# Side-chain edits in a minibinder against a surface-adhesin protein E-like domain

The target is a surface-adhesin protein E-like domain-containing protein from Comamonadaceae.

Target sequence: MLRVSLFLALALSGSAAMADWIKVAEASEGKVSHYIDPATLRRMGSLMQVVTLTDYQQAQAISETQRFMSVKMQDEFNCATRSGRHLSLVALAGNMGTGSIVASESAAAPERAIVAGTADEEMWKHVCGEK

Starting binder sequence: EEYLLRLMAQMIKKFNPDMPDEEAIEKAFKFYEIIKENPDEDDDDLVDLFYDILDDDGEDADANADDDDKEEIKRYLIHFRILMIITRNNQIPN

Predicted starting complex, target first:
């Protein structure tokens, strides 16, 4: 029990070169990279849940004193309605989900439509598959 | 964007449940525009501005707020800024 603490896969995966992140999109001329962890994929009918990671080349400021370099999210995509939402998020000081937690939110964000030409669309296509 | 405006309106309604939906949306638009223009504004200043925008009749809402409400608003504003950053940087330009 203590040995298998909740750091087992996700924390180690976020910090290790052996993480199973698959890059799905780049935005802002490669300054922002979007990944999914396919080992976390769960299908529930038309819904797909997955852990995603957004990694920034430049620190993102949320205040004068708080900055983050990556955000790990538990995302839910609706393959039938072409929508998605963030079920939770953790902003981290380091790249690729490393470093200290800067902020976290466990309440789900509202559902959003997947807009063409966005990293959301690339992730939705990857997670929901092509027809 | 409409998604971020909806998030802000939900926050306003959480702290002002009697406010009509249309008024909450209008105030959300005003606050969202200010946050966009001031991406690294100090948290305490943002809380003060949030109360200024909610002032219906010129009363100083900041004078009536307790510390627990202000801390909750700060946490929500941090969350909103993260979502704004994620949404802004989610676009694949060109």

Every structure and every effect on binding described here comes from computation rather than experiment.

## Helix 1 and the region around target Ile62

The first candidate is Tyr3Thr/Glu41Leu/Leu83Val. Binder Tyr3, in helix 1, rests on target Pro110 and Arg112; loop residue Glu41 grazes target Ser63, and Leu83, in helix 4, grazes target His86, Leu89 and Ala109. Compared with the starting sequence, predicted affinity is essentially unchanged. Thr3 keeps both partners, suggesting that a ring is unnecessary there. Binder His79 loses contact with target Leu89 at no evident cost.

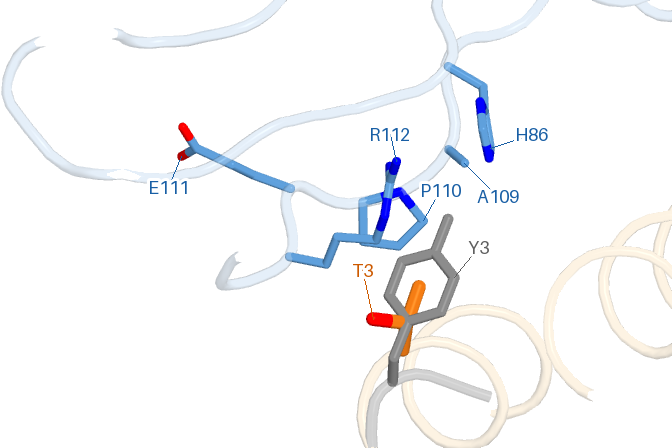
Tyr3Thr near target Pro110 and Arg112, with the old side chain gray, the new one orange and target residues blue. Dashes in these pictures mark polar contacts in a single prediction; only those that persist from model to model count as bonds in the text.

Asp43Glu/Ile78Val alters residues in helices 3 and 4 that both brush target Ile62 and Gln66. The model judges this an equivalent binder. Glu43 hydrogen-bonds to target Ser63 and Val78 settles against target Ile62, but an exposed hydrogen bond may gain little over one made with water.

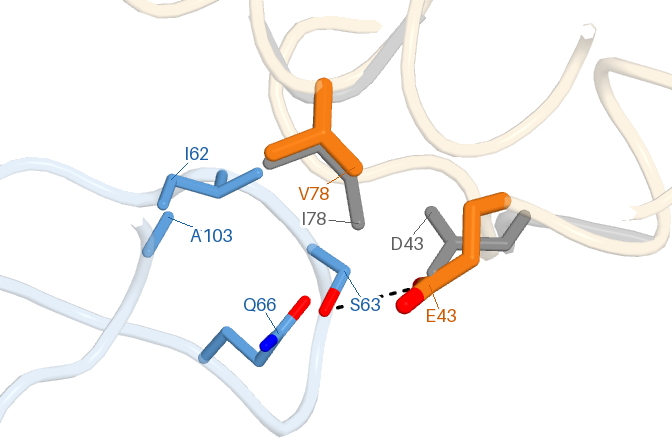
Asp43Glu/Ile78Val beside target Ile62, Ser63 and Gln66.

Pro39Val/Asp40Ser changes two loop residues lying loosely against target Ala61, with Asp40 also near target Ser63 and Glu64. Predicted binding holds steady. Val39 remains peripheral, while Ser40 forms a backbone hydrogen bond with target Glu64 that brings no evident benefit.

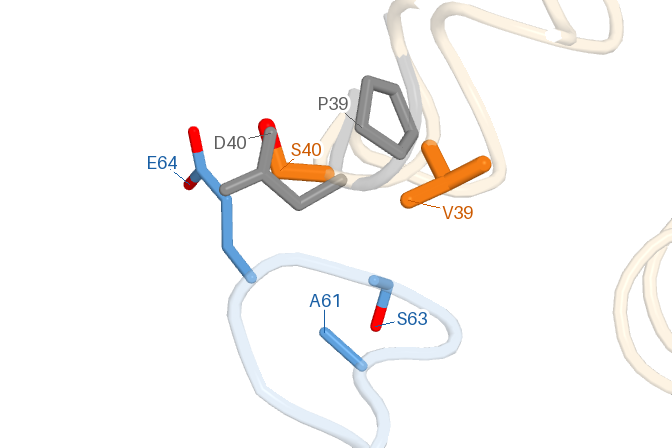
Pro39Val/Asp40Ser beside target Ala61, Ser63 and Glu64.

Tyr3Ala/Gln10Glu removes the ring lying on target Pro110 and Arg112 and replaces a helix 1 glutamine that skims the same proline. The binder is expected to grip about as firmly as before. Ala3 scarcely reaches the target, Glu10 makes no lasting contact, and binder Asn89 loses its hydrogen bond to target Gln60. These contacts appear dispensable.

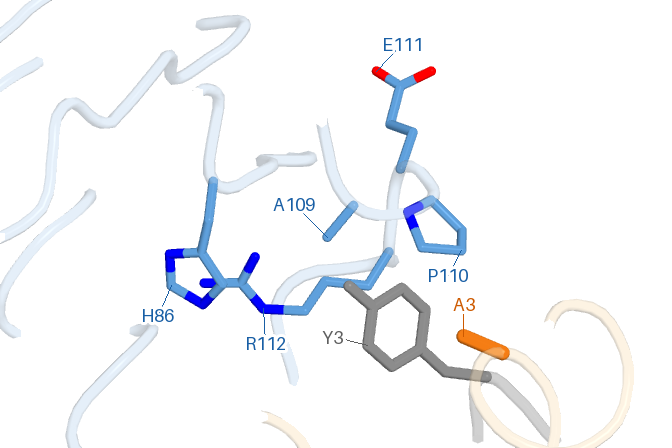
Tyr3Ala near target Pro110 and Arg112.

In Arg6Met/Ile78Leu, the outgoing arginine of helix 1 grazes target Glu111, and the isoleucine grazes target Ile62, Gln66 and Ala103. The model suggests that recognition is unaffected. Met6 lies on target Pro110 and Leu78 on target Ile62 and Ala103, so extra nonpolar contact at these margins seems to count for little.

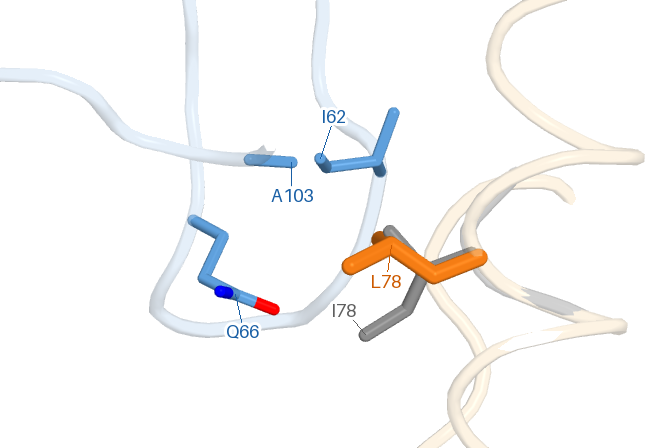
Ile78Leu among target Ile62, Gln66 and Ala103.

## Helix 4 along the target strands

Asp43Ser/Ile85Val shortens the aspartate near target Ser63 and a helix 4 residue seated on target Tyr56, Gln60 and Phe68. Computed affinity is about the same. Ser43 stays marginal and Val85 retains all three partners, which probably explains why the smaller branched side chain suffices.

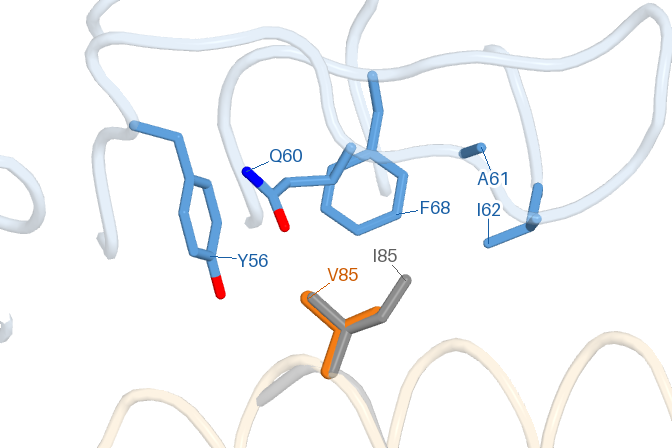
Ile85Val against target Tyr56, Gln60 and Phe68.

The next candidate is Leu7Tyr/Asn89His. Binder Leu7 covers target Pro110, while Asn89, late in helix 4, contacts target Val32 and Tyr56 and hydrogen-bonds to target Gln60. The prediction is an improved binder, and it becomes the parent sequence. His89 preserves those contacts and adds a hydrogen bond to target Ser28, while Tyr7 stays on the proline. Imidazole plausibly suits a site that is partly polar and partly aromatic, and tyrosine stacks well on proline, but their contributions cannot be separated.

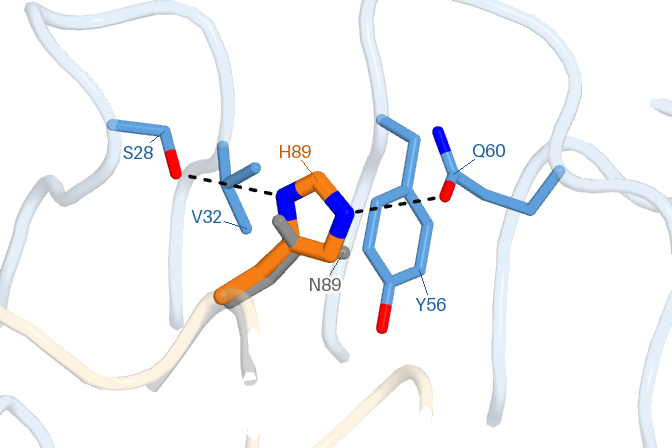
Asn89His among target Ser28, Val32, Tyr56 and Gln60.

Asp43Ile/Arg81Lys replaces the aspartate skimming target Ser63 and Gln66, and a helix 4 arginine that lies on target Ile62 and hydrogen-bonds to its backbone. Predicted binding is higher, and both edits join the parent sequence. Lys81 reproduces the arginine's interactions and Ile43 touches only lightly, so the contacts leave the gain unexplained. Removing a charge near target Glu64 could help, although the earlier candidate with Ser43 did so without benefit.

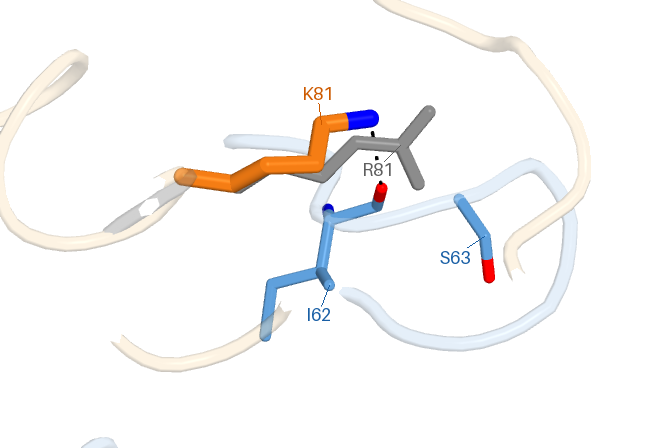
Arg81Lys beside target Ile62 and Ser63.

Asp69Glu/His79Ala edits two helix 4 residues: Asp69 has no lasting target contact, whereas His79 rests on target Leu89 and Glu105. The binder is predicted to grip less firmly than the parent sequence. Glu69 remains out of contact, Ala79 keeps only target Glu105, and binder Leu83 leaves target Ala109. Alanine may be too short to fill this space, despite new contacts from binder Tyr7 and Ile82.

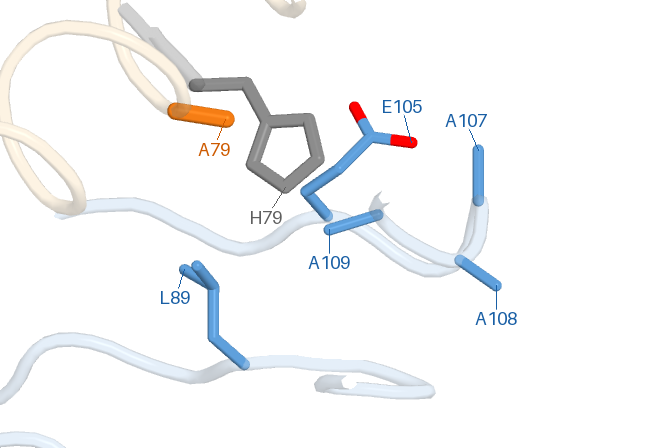
His79Ala near target Leu89 and Glu105.

## The target Ala119–Asp120 site and the flanks of helix 4

His79Gln/Asn90Phe changes the same histidine along with the asparagine ending helix 4, which hydrogen-bonds to the backbone of target Ala119 and Asp120 and to the Asp120 side chain. The model suggests that recognition is severely hindered. Gln79 trades target Leu89 for a hydrogen bond to the backbone of target Ala107. Phe90 reaches target His34 and Met123 but loses much of the asparagine's bonding, while binder His89 releases target Gln60 and binder Ile92 leaves target Gly117 and Thr118. The ring may be too bulky, though either edit could be responsible.

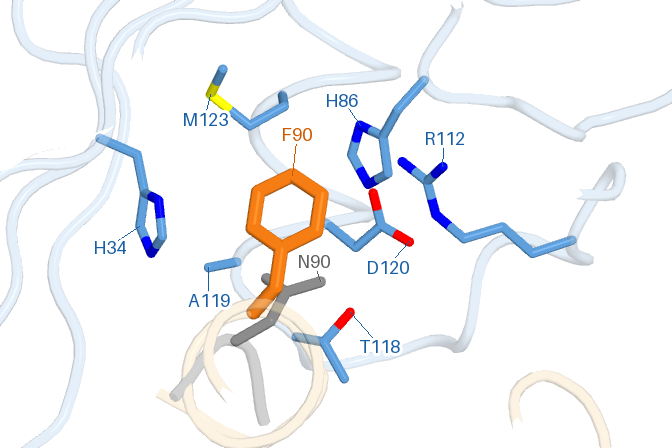
Asn90Phe among target His34, Ala119, Asp120 and Met123.

Tyr7Trp/Ile43Gln/Asn90His alters the residues on target Pro110, beside target Ile62 and at target Ala119–Asp120, respectively. It shows a loss of predicted affinity. Trp7 stays on the proline and Gln43 bonds to the backbone of target Ile62, but His90 merely leans on target Asp120. Surrendering the asparagine's hydrogen bonds without new packing is a likely cost, and binder His79 also slips off target Leu89.

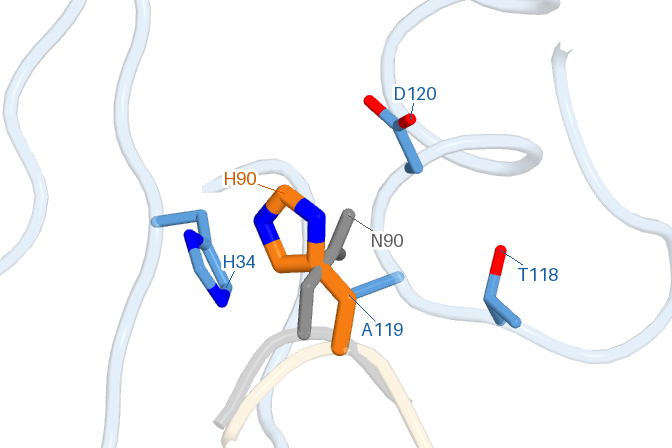
Asn90His near target Ala119 and Asp120.

Tyr7Lys/Ile43Phe replaces the ring on target Pro110 and the isoleucine brushing target Ile62, Ser63 and Gln66. The model rates this an impaired binder. Lys7 still meets the proline, and Phe43 presses on target Ile62 and Ser63, while binder Ile78 and Ile82 both lose target Ile62. The phenyl ring may displace better contacts than it supplies.

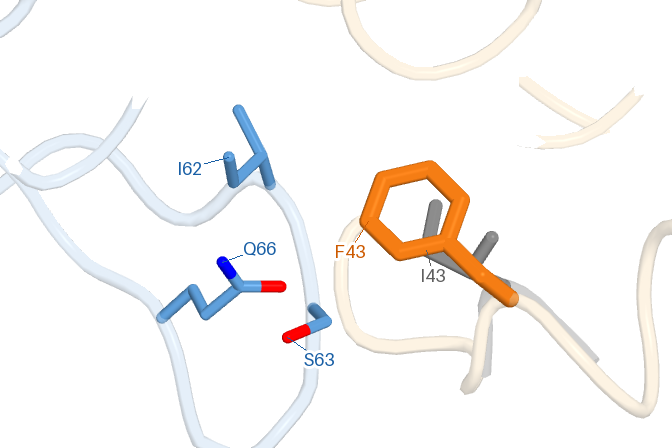
Ile43Phe beside target Ile62, Ser63 and Gln66.

Tyr7His/His79Val again edits the residues on target Pro110 and on target Leu89 and Glu105. Predicted binding is lower. His7 keeps the proline, but Val79, like alanine and glutamine, misses target Leu89, and binder Leu83 leaves target Ala109. Insufficient nonpolar reach at position 79 is a plausible cause, although every replacement of Tyr7 has also accompanied a decline.

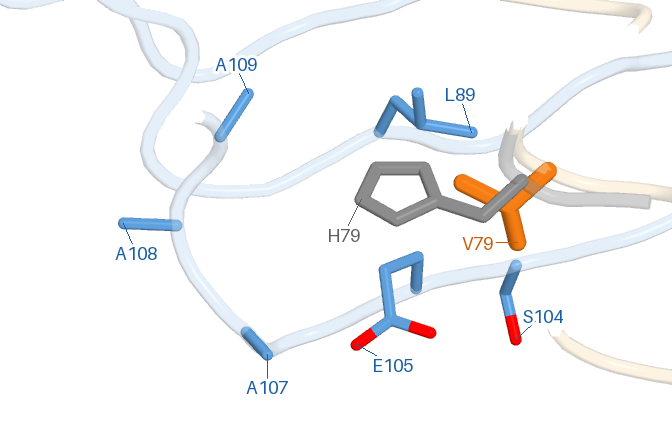
His79Val near target Leu89 and Glu105.

Arg6Val/Asp40Leu/Asn90Leu removes an arginine now bonded to the backbone of target Glu111, the aspartate near target Glu64, and the asparagine bonded to target Ala119 and Asp120. The binder is predicted to grip more firmly and becomes the parent sequence. Val6 lies on target Pro110, and Leu40 bonds through its backbone to target Glu64. Leu90 nestles against target His34, Ala119 and Asp120, with its backbone bonding to target Thr118 and Asp120. Binder His89 and Ile92 shed the same contacts as with Phe90, so those losses are unlikely to explain that earlier decline. Leucine may fit where rigid rings do not, but the credit belongs to the three edits together.

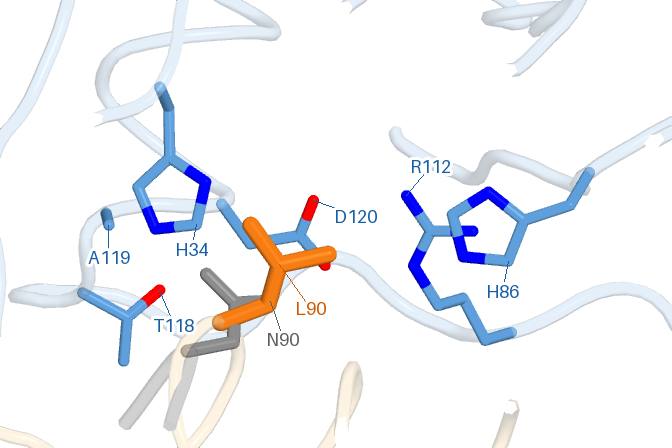
Asn90Leu among target His34, Thr118, Ala119 and Asp120.

## Helix 4 near target His86 and Glu105

Leu83Tyr/Ile86Val edits binder Leu83, which rests on target His86 and Ala109, and binder Ile86, which rests on target Met73. The model suggests that recognition is hindered. Val86 keeps the methionine, and Tyr83 adds target Met73 and Leu89. However, binder His79 forms a hydrogen bond to the backbone of target Ser104, and the salt bridge between binder Arg75 and target Glu105 disappears, perhaps outweighing the added packing.

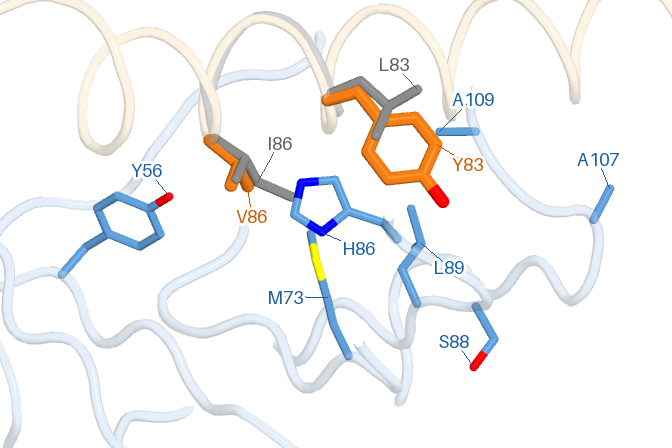
Leu83Tyr/Ile86Val near target Met73, His86, Leu89 and Ala109.

His79Ile/Leu83Tyr pairs the same tyrosine with an edit to the histidine on target Leu89 and Glu105. Computed affinity matches that of the parent sequence, which is retained. Ile79 holds both partners, Tyr83 adds target Leu89, and the salt bridge survives. Isoleucine seems to offer the nonpolar reach that the other replacements at position 79 lacked.

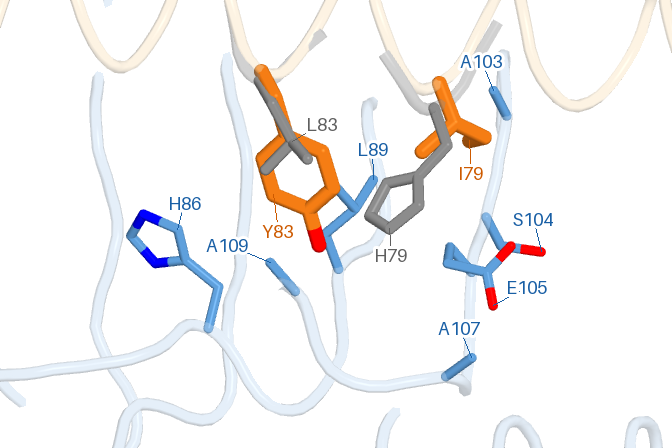
His79Ile/Leu83Tyr near target His86, Leu89, Glu105 and Ala109.

Lys14Glu/Leu83Tyr reverses a helix 1 charge with no lasting target contact and again replaces the leucine on target His86 and Ala109. The prediction is an impaired binder. Glu14 stays out of contact and Tyr83 gains target Leu89, but binder His79 moves from that leucine toward target Ser104. The Arg75 salt bridge is lost again, as is the contact of binder Ile85 with target Tyr56, suggesting that the tyrosine disturbs its neighbours.

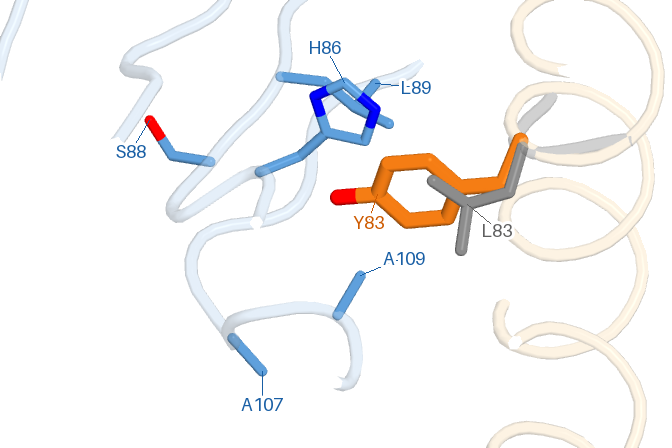
Leu83Tyr among target His86, Leu89 and Ala109.

Tyr3Trp/Leu83Tyr/Ile92Gly edits the tyrosine on target Pro110 and Arg112, the same leucine, and a tail residue grazing target Thr118. Predicted binding is lower. Trp3 extends to target His86 and Ala109, Tyr83 again adds target Leu89, and Gly92 remains marginal. Once more binder His79 bonds to target Ser104 and the salt bridge breaks. This shift accompanies every pairing of Tyr83 with His79 and is absent with Ile79, making it a likely shared cause.

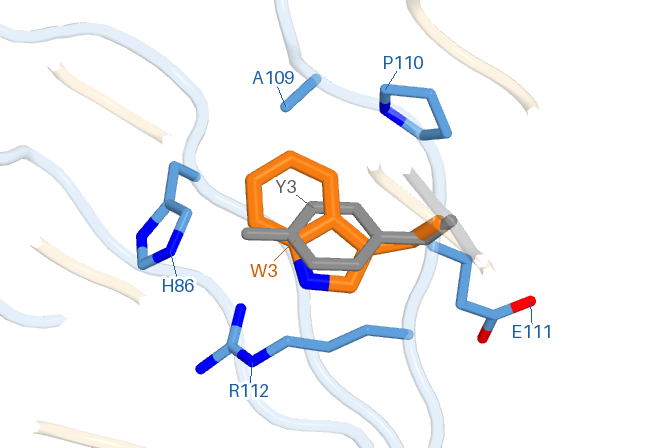
Tyr3Trp near target His86, Ala109, Pro110 and Arg112.

## What the target asks of a binder

The best design carries Arg6Val/Leu7Tyr/Asp40Leu/Asp43Ile/Arg81Lys/Asn89His/Asn90Leu. Its interface is modelled with confidence, and its predicted binding far exceeds that of the starting sequence.

Final binder sequence: EEYLLVYMAQMIKKFNPDMPDEEAIEKAFKFYEIIKENPLEDIDDLVDLFYDILDDDGEDADANADDDDKEEIKRYLIHFKILMIITRHLQIPN

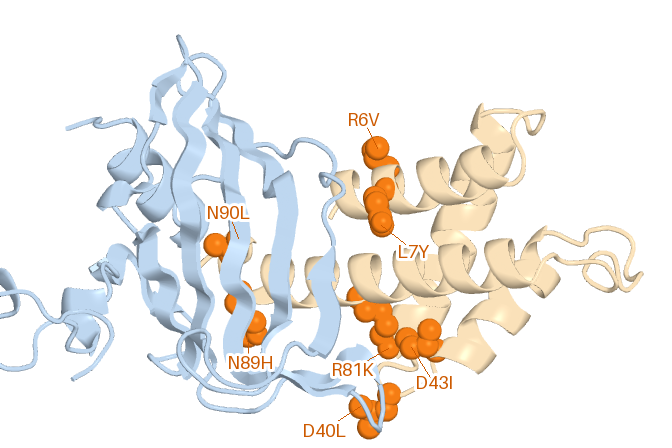
The final complex, with the target pale blue, the binder pale orange and side chains that differ from the start as orange spheres.

The predictions favor an interface carried by helix 4, with aliphatic side chains at binder positions 78, 82, 83, 85 and 86 covering target Ile62, Phe68, Leu89, His86, Tyr56 and Met73. Position 79 suits histidine, or isoleucine alongside Tyr83, reaching target Leu89 and Glu105. Polar anchors complete the helix: Arg75 paired with target Glu105, Lys81 on the backbone of target Ile62, and His89 at target Ser28 and Tyr56. Leucine is favored at position 90, against target His34, Ala119 and Asp120. On the flanks, the preferred combination places binder Val6 and Tyr7 on target Pro110 and binder Leu40 and Ile43 along target Ile62–Glu64, while position 3 tolerates small residues.

Because the edits came in groups, these preferences remain inferences. The predictions argue against rings at positions 43 and 90, against alanine, valine or glutamine at 79, and against tyrosine at 83 beside His79. Larger side chains repeatedly add contacts without improving predicted binding, often while displacing interactions already in place.